Client: This site asks a nanobody to do two jobs at once. Part of it is an oily patch on helices, which wants greasy side chains. Beside that run strands and a loop with exposed backbone and acidic groups, which want hydrogen bonds. The target is a Nuclear transport factor 2 family protein from a Gemmatimonadota bacterium, possibly just one domain of it.

Target sequence: MSGPLSKGQVMPNITVKPDCKNAPKKALLRDFISAFTHADIEGVLSPMSDDIVWNLVGDSVIEGKDNVRALLEAMKGAGTSDLVIESIITHGREASVNGVIRSNSGQAHAFCDVVQFTSAASMKIKTMTSYSIALDDE

Starting nanobody sequence: QVQLVESGGALVQPGGSLRLSCAASGFPIRLLNARWYRQAPGKEREWVAGMRNVDGSASYEDSVKGRFTISRDDARNTVYLQMNSLKPEDTAVYYCNVGRILSYWGQGTQVTVSS

Folding the sequences together gives this model.
């Protein structure tokens, strides 16, 4: 069988608690976070502006879409088993998404991404500030 | 795959100098904050120096200020620790570290300061 399931890609279990109906920015953010969890690099990059600023709080600041691509390529070996999106909040050009990601090793992290779009009317992400806290697996 | 390889550790007399290297492969080292740590026998690993990726600014643990210098060569994808005026208490395994959430570590290089 050579169908899509034979490609060797492992898809995480994804739970999206918030309702994204009639909320285009919420749907975009749901899909954006999901793309991170299964190494969909173009899915992560497509909503980003060319001059994106990604602040990985406590870690580093990544400037520009090309640098984000280089980092995502370096992360390709990491796998996610579970993603839970707890809430998505949008207002004007600003948004946040929080939830829990569990790696294939079993380690879970609570996350919160604060996003600023290029304008209230735009679906392009200008900045992203990411918080991540390691959790006990109990 | 991301790898860090430290080198340059040696036996040196007090007052001597060494330069440690941390060569990165698998990603541009300029994308993540870089740090040097050290661990002496029977002690906890301790932070020595750090460099922010965004502007290259450096910071140091008090006991090494003025003696140690962290630097980065983006063309060689390498972080350095220049260690001058070495003292016996600088004896340790030195580790290169990049990132925190996406943390990567080298295997370490031994520095021994002894007469």
């Amino acid at each position: 069988m050579s169908g899509p399931l034979s490609k060797g890609q492992v898809m995480p279990n994804i739970t999206v608690k918030p309702d994204c109906k009639n909320a285009p920015k919420k749907a975009l953010l749901r899909d954006f976070i999901s793309a991170f969890t299964h190494a969909d690099i173009e899915g992560v990059l497509s909503p980003m502006s060319d001059d994106i600023v990604w602040n990985l709080v406590g870690d580093s600041v990544i400037e520009g879409k090309d640098n984000v691509r280089a980092l995502l390529e370096a992360m390709k070996g990491a796998g996610t088993s579970d993603l839970v999106i707890e809430s998505i909040i949008t207002h004007g050009r600003e948004a946040s998404v929080n939830g829990v990601i569990r790696s294939n090793s079993g380690q879970a992290h609570a996350f919160c991404d604060v996003v600023q779009f290029t304008s209230a009317a735009s679906m392009k992400i200008k900045t992203m500030t990411s918080y991540s806290i390691a959790l006990d697996d109990e | 795959q991301v790898q860090l390889v430290e080198s340059g550790g040696a036996l040196v007399q007090p007052g001597g100098s060494l330069r440690l290297s941390c060569a990165a492969s698998g990603f541009p080292i300029r994308l993540l904050n870089a740090r040097w740590y050290r661990q002496a026998p029977g002690k906890e690993r301790e932070w020595v120096a750090g460099m922010r990726n965004v502007d290259g600014s450096a910071s140091y643990e008090d006991s090494v200020k003025g003696r140690f210098t962290i630097s980065r060569d983006d063309a060689r994808n390498t972080v350095y620790l220049q260690m001058n005026s070495l003292k016996p208490e600088d004896t340790a395994v030195y580790y290169c570290n990049v990132g925190r959430i996406l943390s990567y570590w080298g295997q370490g290089t031994q520095v021994t300061v002894s007469s």

How does the starting design sit there?

Consultant: Every structure and binding effect we discuss is computed, not measured. Numbering simply runs along each chain. In CDR1, the binder's P28 rests on the target's A70, R30 hydrogen-bonds to N67, L31 packs against N67, and N33 bonds to the backbone of D59. In CDR2, N53 and V54 meet S60 and V61. In CDR3, R100 and I101 hold G58, D59 and S132, while L102 covers L71 and M75.

Client: Take N53F with G99E. The binder's N53 packs on the target's S60 and hydrogen-bonds to the backbone of V61; G99 only grazes D59. Should this pair be avoided?

Consultant: Yes, predicted binding drops sharply, and the working design stays as it is. The model cannot settle on a pose. Phenylalanine cannot make asparagine's side-chain hydrogen bond, and glutamate brings negative charge near D59; either could contribute.

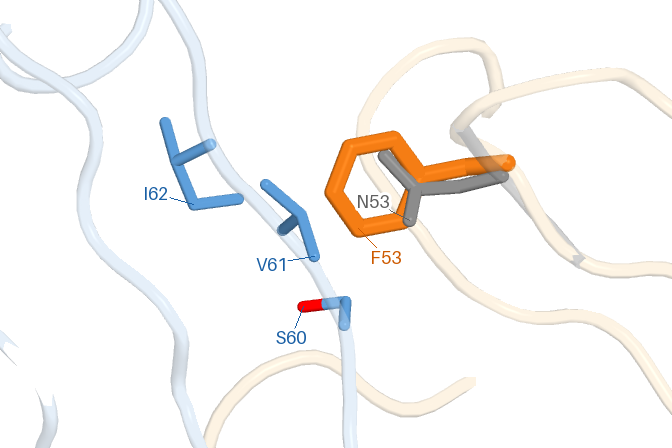
Close-up of N53F laid onto the earlier design's pose, with the old side chain in gray, the new one in orange and the target's S60, V61 and I62 in blue. Only one of the repeated predictions is pictured each time, with dashes for its possible hydrogen bonds; the discussion ignores those that don't recur across predictions.

Client: Next, L31I with R100K. L31 packs on the target's N67 and its backbone bonds to S60. R100 bonds to the backbone of G58, packs on G58 and D59, and makes a backbone bond to D59. What is the net effect on binding when the working design is altered this way?

Consultant: A net gain in predicted binding, so both replacements are carried forward. I31 now reaches A70 and L71 as well as N67, though its backbone bond to S60 goes. K100 keeps D59 but gives up G58. N33 gains a backbone bond to S60, and Y104 bonds to the backbone of A74. The wider apolar contact at position 31 may help, but the two changes are not separated.

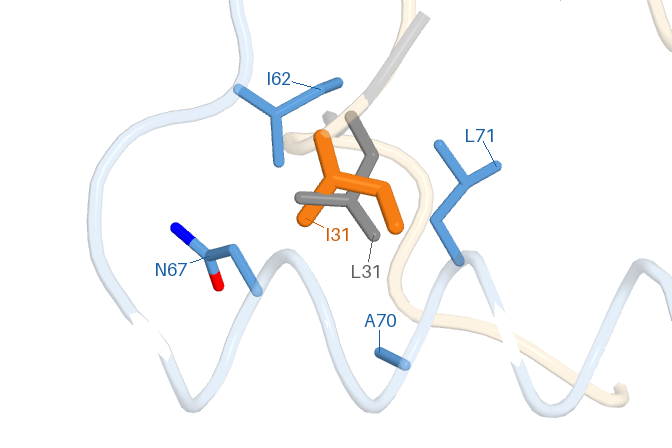
Close-up of L31I beside the target's I62, N67, A70 and L71.

Client: Now F27R with I31V. F27 merely brushes the target's A74, while I31 packs on N67, A70 and L71. Real talk, is this bad news for binding?

Consultant: Yes, predicted binding suffers badly, and the working design is kept. No dependable pose emerges, so there are no new contacts to read. Valine is smaller than isoleucine, and arginine puts charge beside an apolar helix; the blame can't be divided.

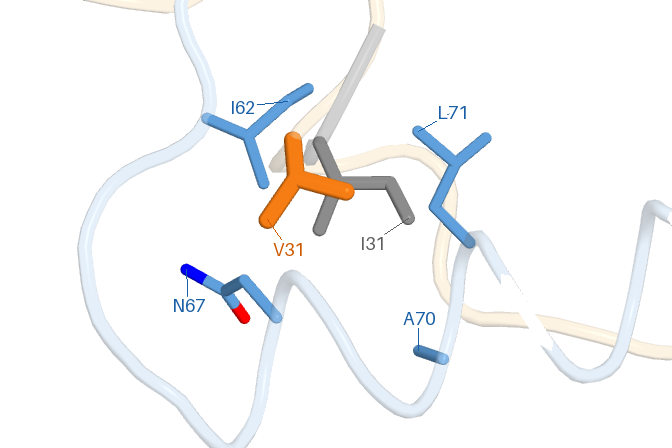
Close-up of I31V laid onto the earlier design's pose, near the target's I62, N67, A70 and L71.

Client: What about I31V again, this time with P28R? P28 packs on the target's A70, and I31 still covers N67, A70 and L71. Should this pair be avoided?

Consultant: Yes, a large drop in binding is predicted, and neither replacement is kept. R28 finds a hydrogen bond to the backbone of D66, but V31 now touches only I62. The new polar contact apparently does not repay the lost apolar cover on the helix.

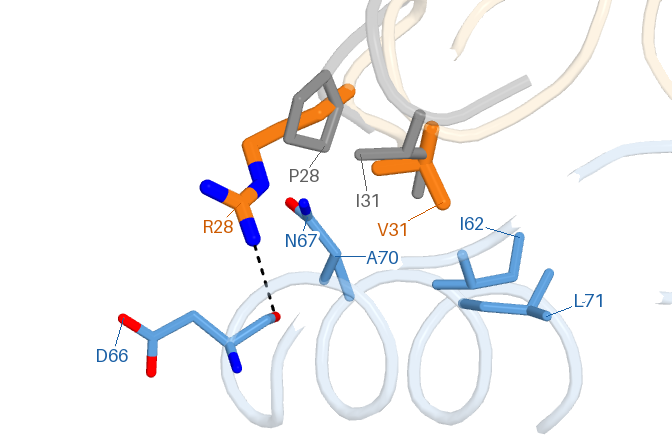
Close-up of I31V and P28R, with the target's I62, D66, N67, A70 and L71.

Client: A bigger change: I31R, L32P, R35G and G99Y. I31 covers the target's N67, A70 and L71; L32 packs on L71; R35 and G99 have only marginal contact around D59. What is the net effect on binding when the working design takes all four?

Consultant: A large net loss in predicted binding, so the working design is unchanged. The variant has no reliable pose. Replacing two apolar side chains that face L71, one of them with a charged residue, is a plausible cause, but four simultaneous changes hide their separate effects.

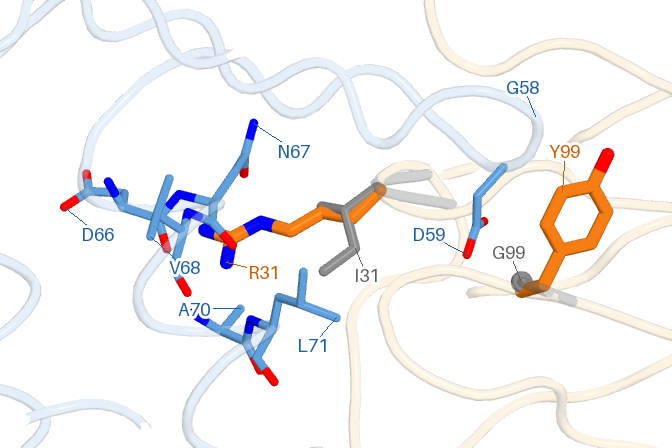
Close-up of I31R and G99Y laid onto the earlier design's pose, among target residues including D59, N67, A70 and L71.

Client: Then I31Y with K100Q. I31 has the same three target contacts, and K100 packs on D59 and makes a backbone bond to it. Real talk, is this bad news for binding?

Consultant: Yes, predicted binding falls a long way, and I31 and K100 stay. Again the model offers no trustworthy pose. Tyrosine is bulkier and more polar than isoleucine, and glutamine lacks the positive charge that lysine holds near D59. Either loss could matter.

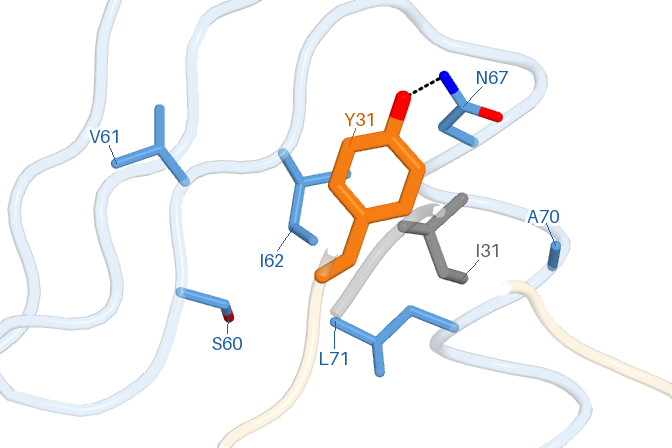
Close-up of I31Y, with target residues including I62, N67, A70 and L71.

Client: Consider I29V, V54Q, L102V and Y104F together. I29 has no steady target contact, V54 packs on the target's V61, L102 packs on M75, and Y104 bonds to the backbone of A74. Should this set be avoided?

Consultant: No, it is predicted to boost binding, and all four replacements join the working design. Q54 keeps V61 and adds a hydrogen bond to E63. V102 touches both L71 and M75, and F104 swaps its hydrogen bond for packing on A74. Elsewhere, F27 gains A70, while P28 loses it; I31 shifts from A70 and L71 towards I62. The added polar contact at E63 may contribute, but nothing here isolates it.

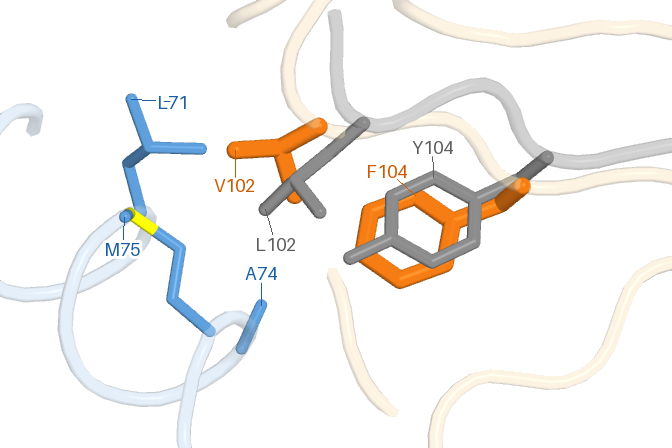
Close-up of L102V and Y104F beside the target's L71, A74 and M75.

Client: Now A34S with V102W. A34 has no steady target contact; V102 packs on the target's L71 and M75. What is the net effect on binding when the working design is altered to give this variant?

Consultant: A net gain in predicted binding, and both replacements are carried forward. W102 keeps L71 and M75 and extends to W54 and L56, although L32 lets go of L71. S34 still touches nothing steadily. The broad aromatic surface at 102 is the likelier contributor, as an inference from the contacts.

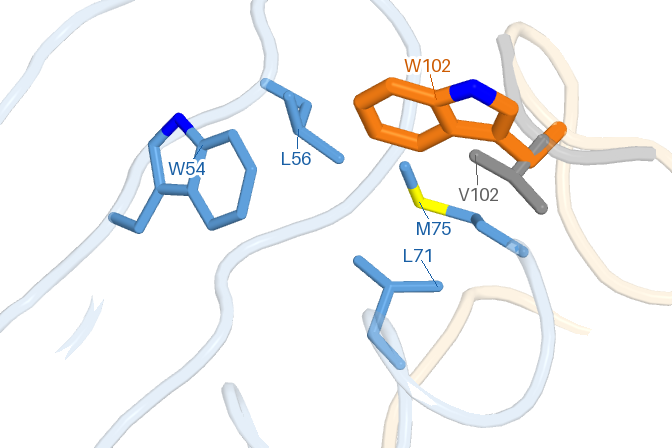
Close-up of V102W, with the target's W54, L56, L71 and M75.

Client: Try Q54I with W102L. Q54 packs on the target's V61 and hydrogen-bonds to E63, while W102 spans W54, L56, L71 and M75. Real talk, is this bad news for binding?

Consultant: Yes, predicted binding suffers plainly, so Q54 and W102 remain. L102 retains only L71 and M75. I54 packs on V61 and E63 but cannot make the side-chain hydrogen bond. L32 picks up L71 without rescuing the result. The smaller side chain at 102 probably costs apolar contact, though the change at 54 may share the blame.

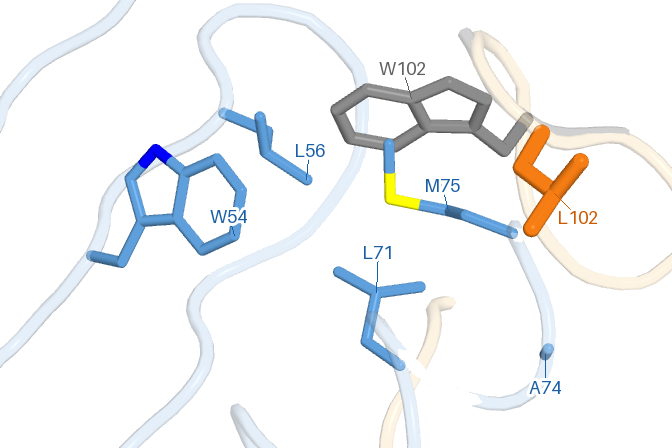
Close-up of W102L, with target residues including W54, L56, L71 and M75.

Client: Next come F27L, P28V, K100R and W102V. F27 now packs on the target's A70, L71 and A74; P28 barely meets A70; K100 holds D59; W102 has its four contacts. Should this set be avoided?

Consultant: Yes, a large drop in binding is predicted, and none of the four is kept. L27 holds only A74, V28 touches nothing steadily, and V102 keeps only M75. R100 does gain a bond to the backbone of G58 while still holding D59. L32 gains L71, but N33 loses its packing on D59 and I101 its packing on L56. The shrunken apolar cover at 27 and 102 is a reasonable explanation, not an isolated one.

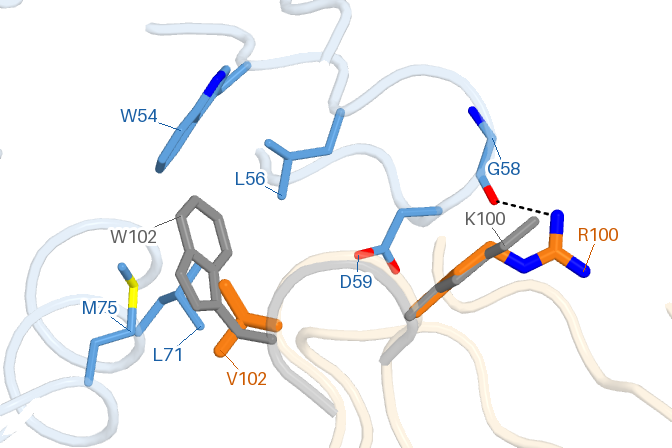
Close-up of W102V and K100R, with target residues including W54, L56, G58 and D59.

Client: How about F27Y with F104A? F27 packs on the target's A70, L71 and A74, and F104 just reaches A74. What is the net effect on binding when the working design is altered this way?

Consultant: A plain net loss in predicted binding; both phenylalanines stay. Y27 only skims A74, and A104 touches nothing steadily. I31 and L32 pick up helix contacts, but I31 leaves I62 and K100 no longer packs on D59. Tyrosine's polar hydroxyl may suit this oily surface less well than phenylalanine.

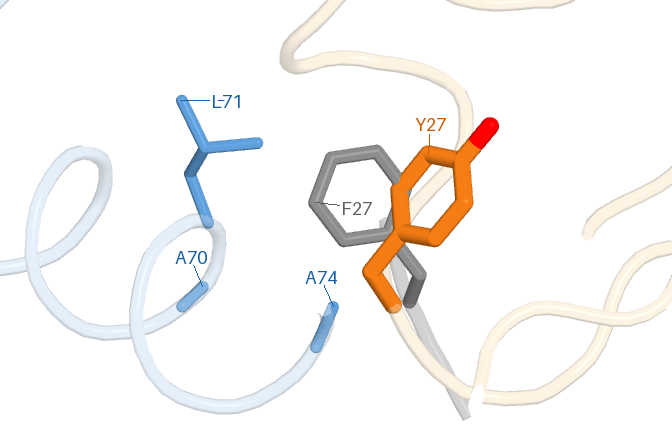
Close-up of F27Y beside the target's A70, L71 and A74.

Client: Then Q54V with I101T. Q54 has V61 and the hydrogen bond to E63; I101 packs on the target's L56 and D59 and makes a backbone bond to D59. Real talk, is this bad news for binding?

Consultant: No, it's neutral news: predicted binding is about the same, and the working design stays put. V54 keeps V61 but loses E63. T101 retains the backbone bond, adds a further hydrogen bond to D59 and drops the packing on L56. Gains and losses may offset each other, or these contacts may count for little.

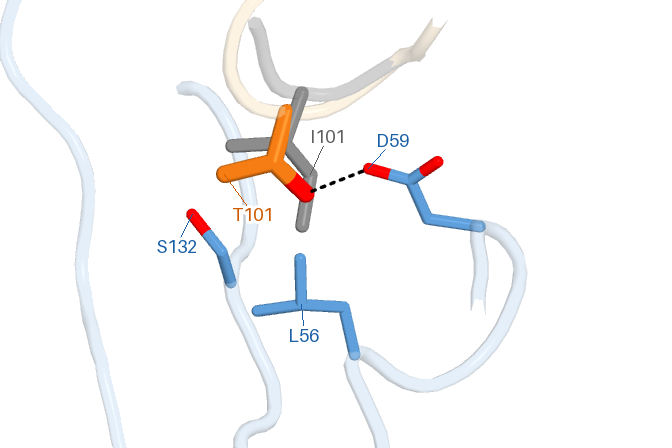
Close-up of I101T, with the target's L56, D59 and S132.

Client: Consider F27M with I31A. F27 covers the target's A70, L71 and A74, and I31 packs on I62 and N67. Should this pair be avoided?

Consultant: Yes, predicted binding drops heavily, and F27 and I31 are retained. M27 keeps A70 and L71 but loses A74; A31 keeps only N67. P28 gains A70, while N33 loses its packing on D59. Alanine is probably too small to fill isoleucine's place, though methionine's share is unknown.

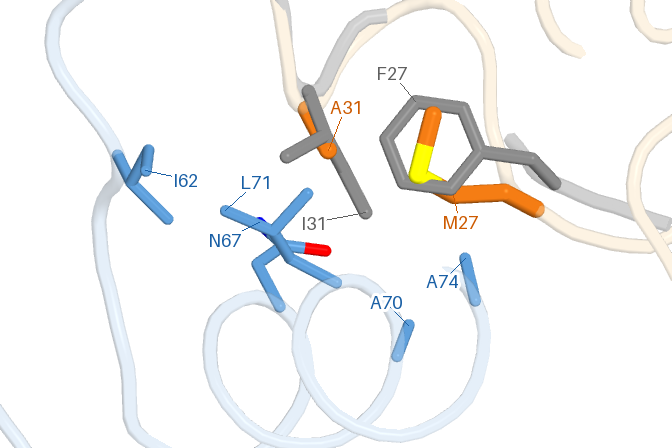
Close-up of I31A and F27M, with target residues including I62, A70, L71 and A74.

Client: And R30Q with L32I? R30 hydrogen-bonds to the target's N67, and L32 packs on S60 and I62. What is the net effect on binding when the working design is altered to give this variant?

Consultant: A plain net loss in predicted binding, so R30 and L32 stay. Q30 makes no steady contact, and I32 keeps S60 but not I62. F27 also loses A70 and L71, while P28 and I31 move onto the helix. Losing the hydrogen bond to N67 may hurt, but L32I is not ruled out.

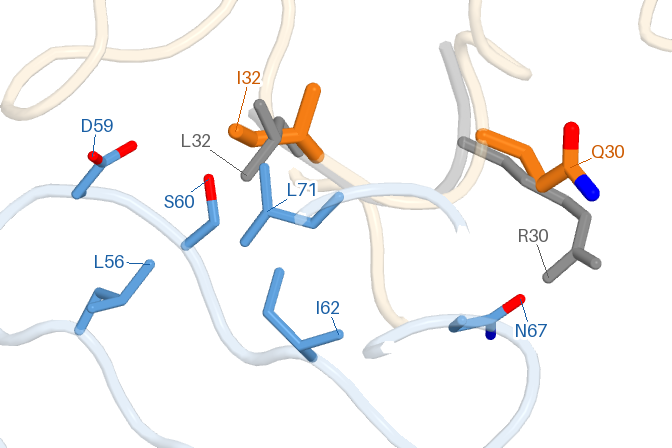
Close-up of L32I and R30Q, with target residues including S60, I62 and N67.

Client: What of I31E with N53L? I31 packs on the target's I62 and N67, and N53 bonds to the backbone of V61. Real talk, is this bad news for binding?

Consultant: Yes, predicted binding suffers severely, and neither replacement is adopted. The model gives no firm pose. Glutamate puts charge where an apolar side chain sat, and leucine cannot replace asparagine's side-chain hydrogen bond.

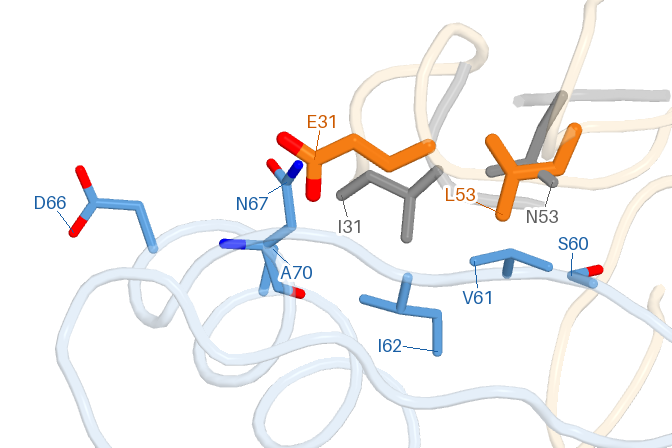
Close-up of I31E and N53L laid onto the earlier design's pose, with target residues including V61, I62 and N67.

Client: So which design comes out on top?

Consultant: The one formed when A34S and V102W joined the working design. Relative to the start it carries I29V, L31I, A34S, V54Q, R100K, L102W and Y104F, and its predicted binding is far better.

Final nanobody sequence: QVQLVESGGALVQPGGSLRLSCAASGFPVRILNSRWYRQAPGKEREWVAGMRNQDGSASYEDSVKGRFTISRDDARNTVYLQMNSLKPEDTAVYYCNVGKIWSFWGQGTQVTVSS

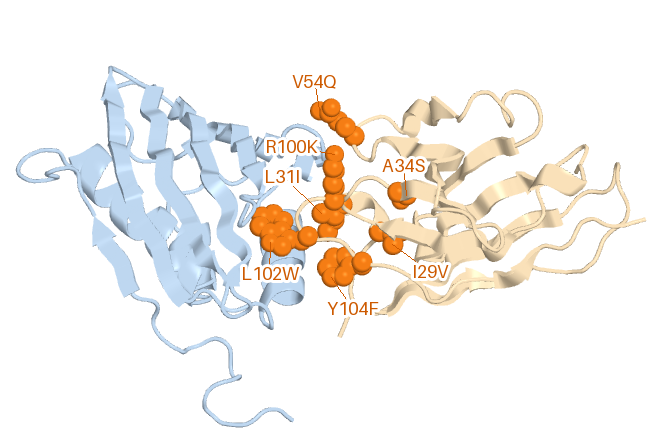
The whole final complex, target in pale blue and binder in pale orange, with side chains that differ from the start shown as orange spheres.

Client: What, then, does this target want from a binder?

Consultant: The predictions favor a greasy core with hydrogen bonds around it. At 102, a broad aromatic suits the target's W54, L56, L71 and M75; the variants that returned to leucine or valine lose, though always alongside other changes. At 27, phenylalanine, both aromatic and apolar, looks best for A70, L71 and A74; arginine, leucine, tyrosine and methionine all appear in losing variants. Position 31 favors isoleucine: valine, alanine, tyrosine, arginine and glutamate all accompany large predicted losses, so both shrinking it and adding charge look risky.

Around that core, keep asparagine at 53 for the backbone of V61, and at 33, which is never varied, for D59 and S60. Arginine at 30 is worth keeping for N67, with some doubt because its only test also changes L32. Lysine at 100 sits well by D59; glutamine and a return to arginine both appear in losing variants, but never alone. Positions 54 and 101 seem more forgiving, since Q54V with I101T is neutral. Above all, avoid trading apolar cover on the helices for a stray polar contact: in these predictions, that exchange does not pay.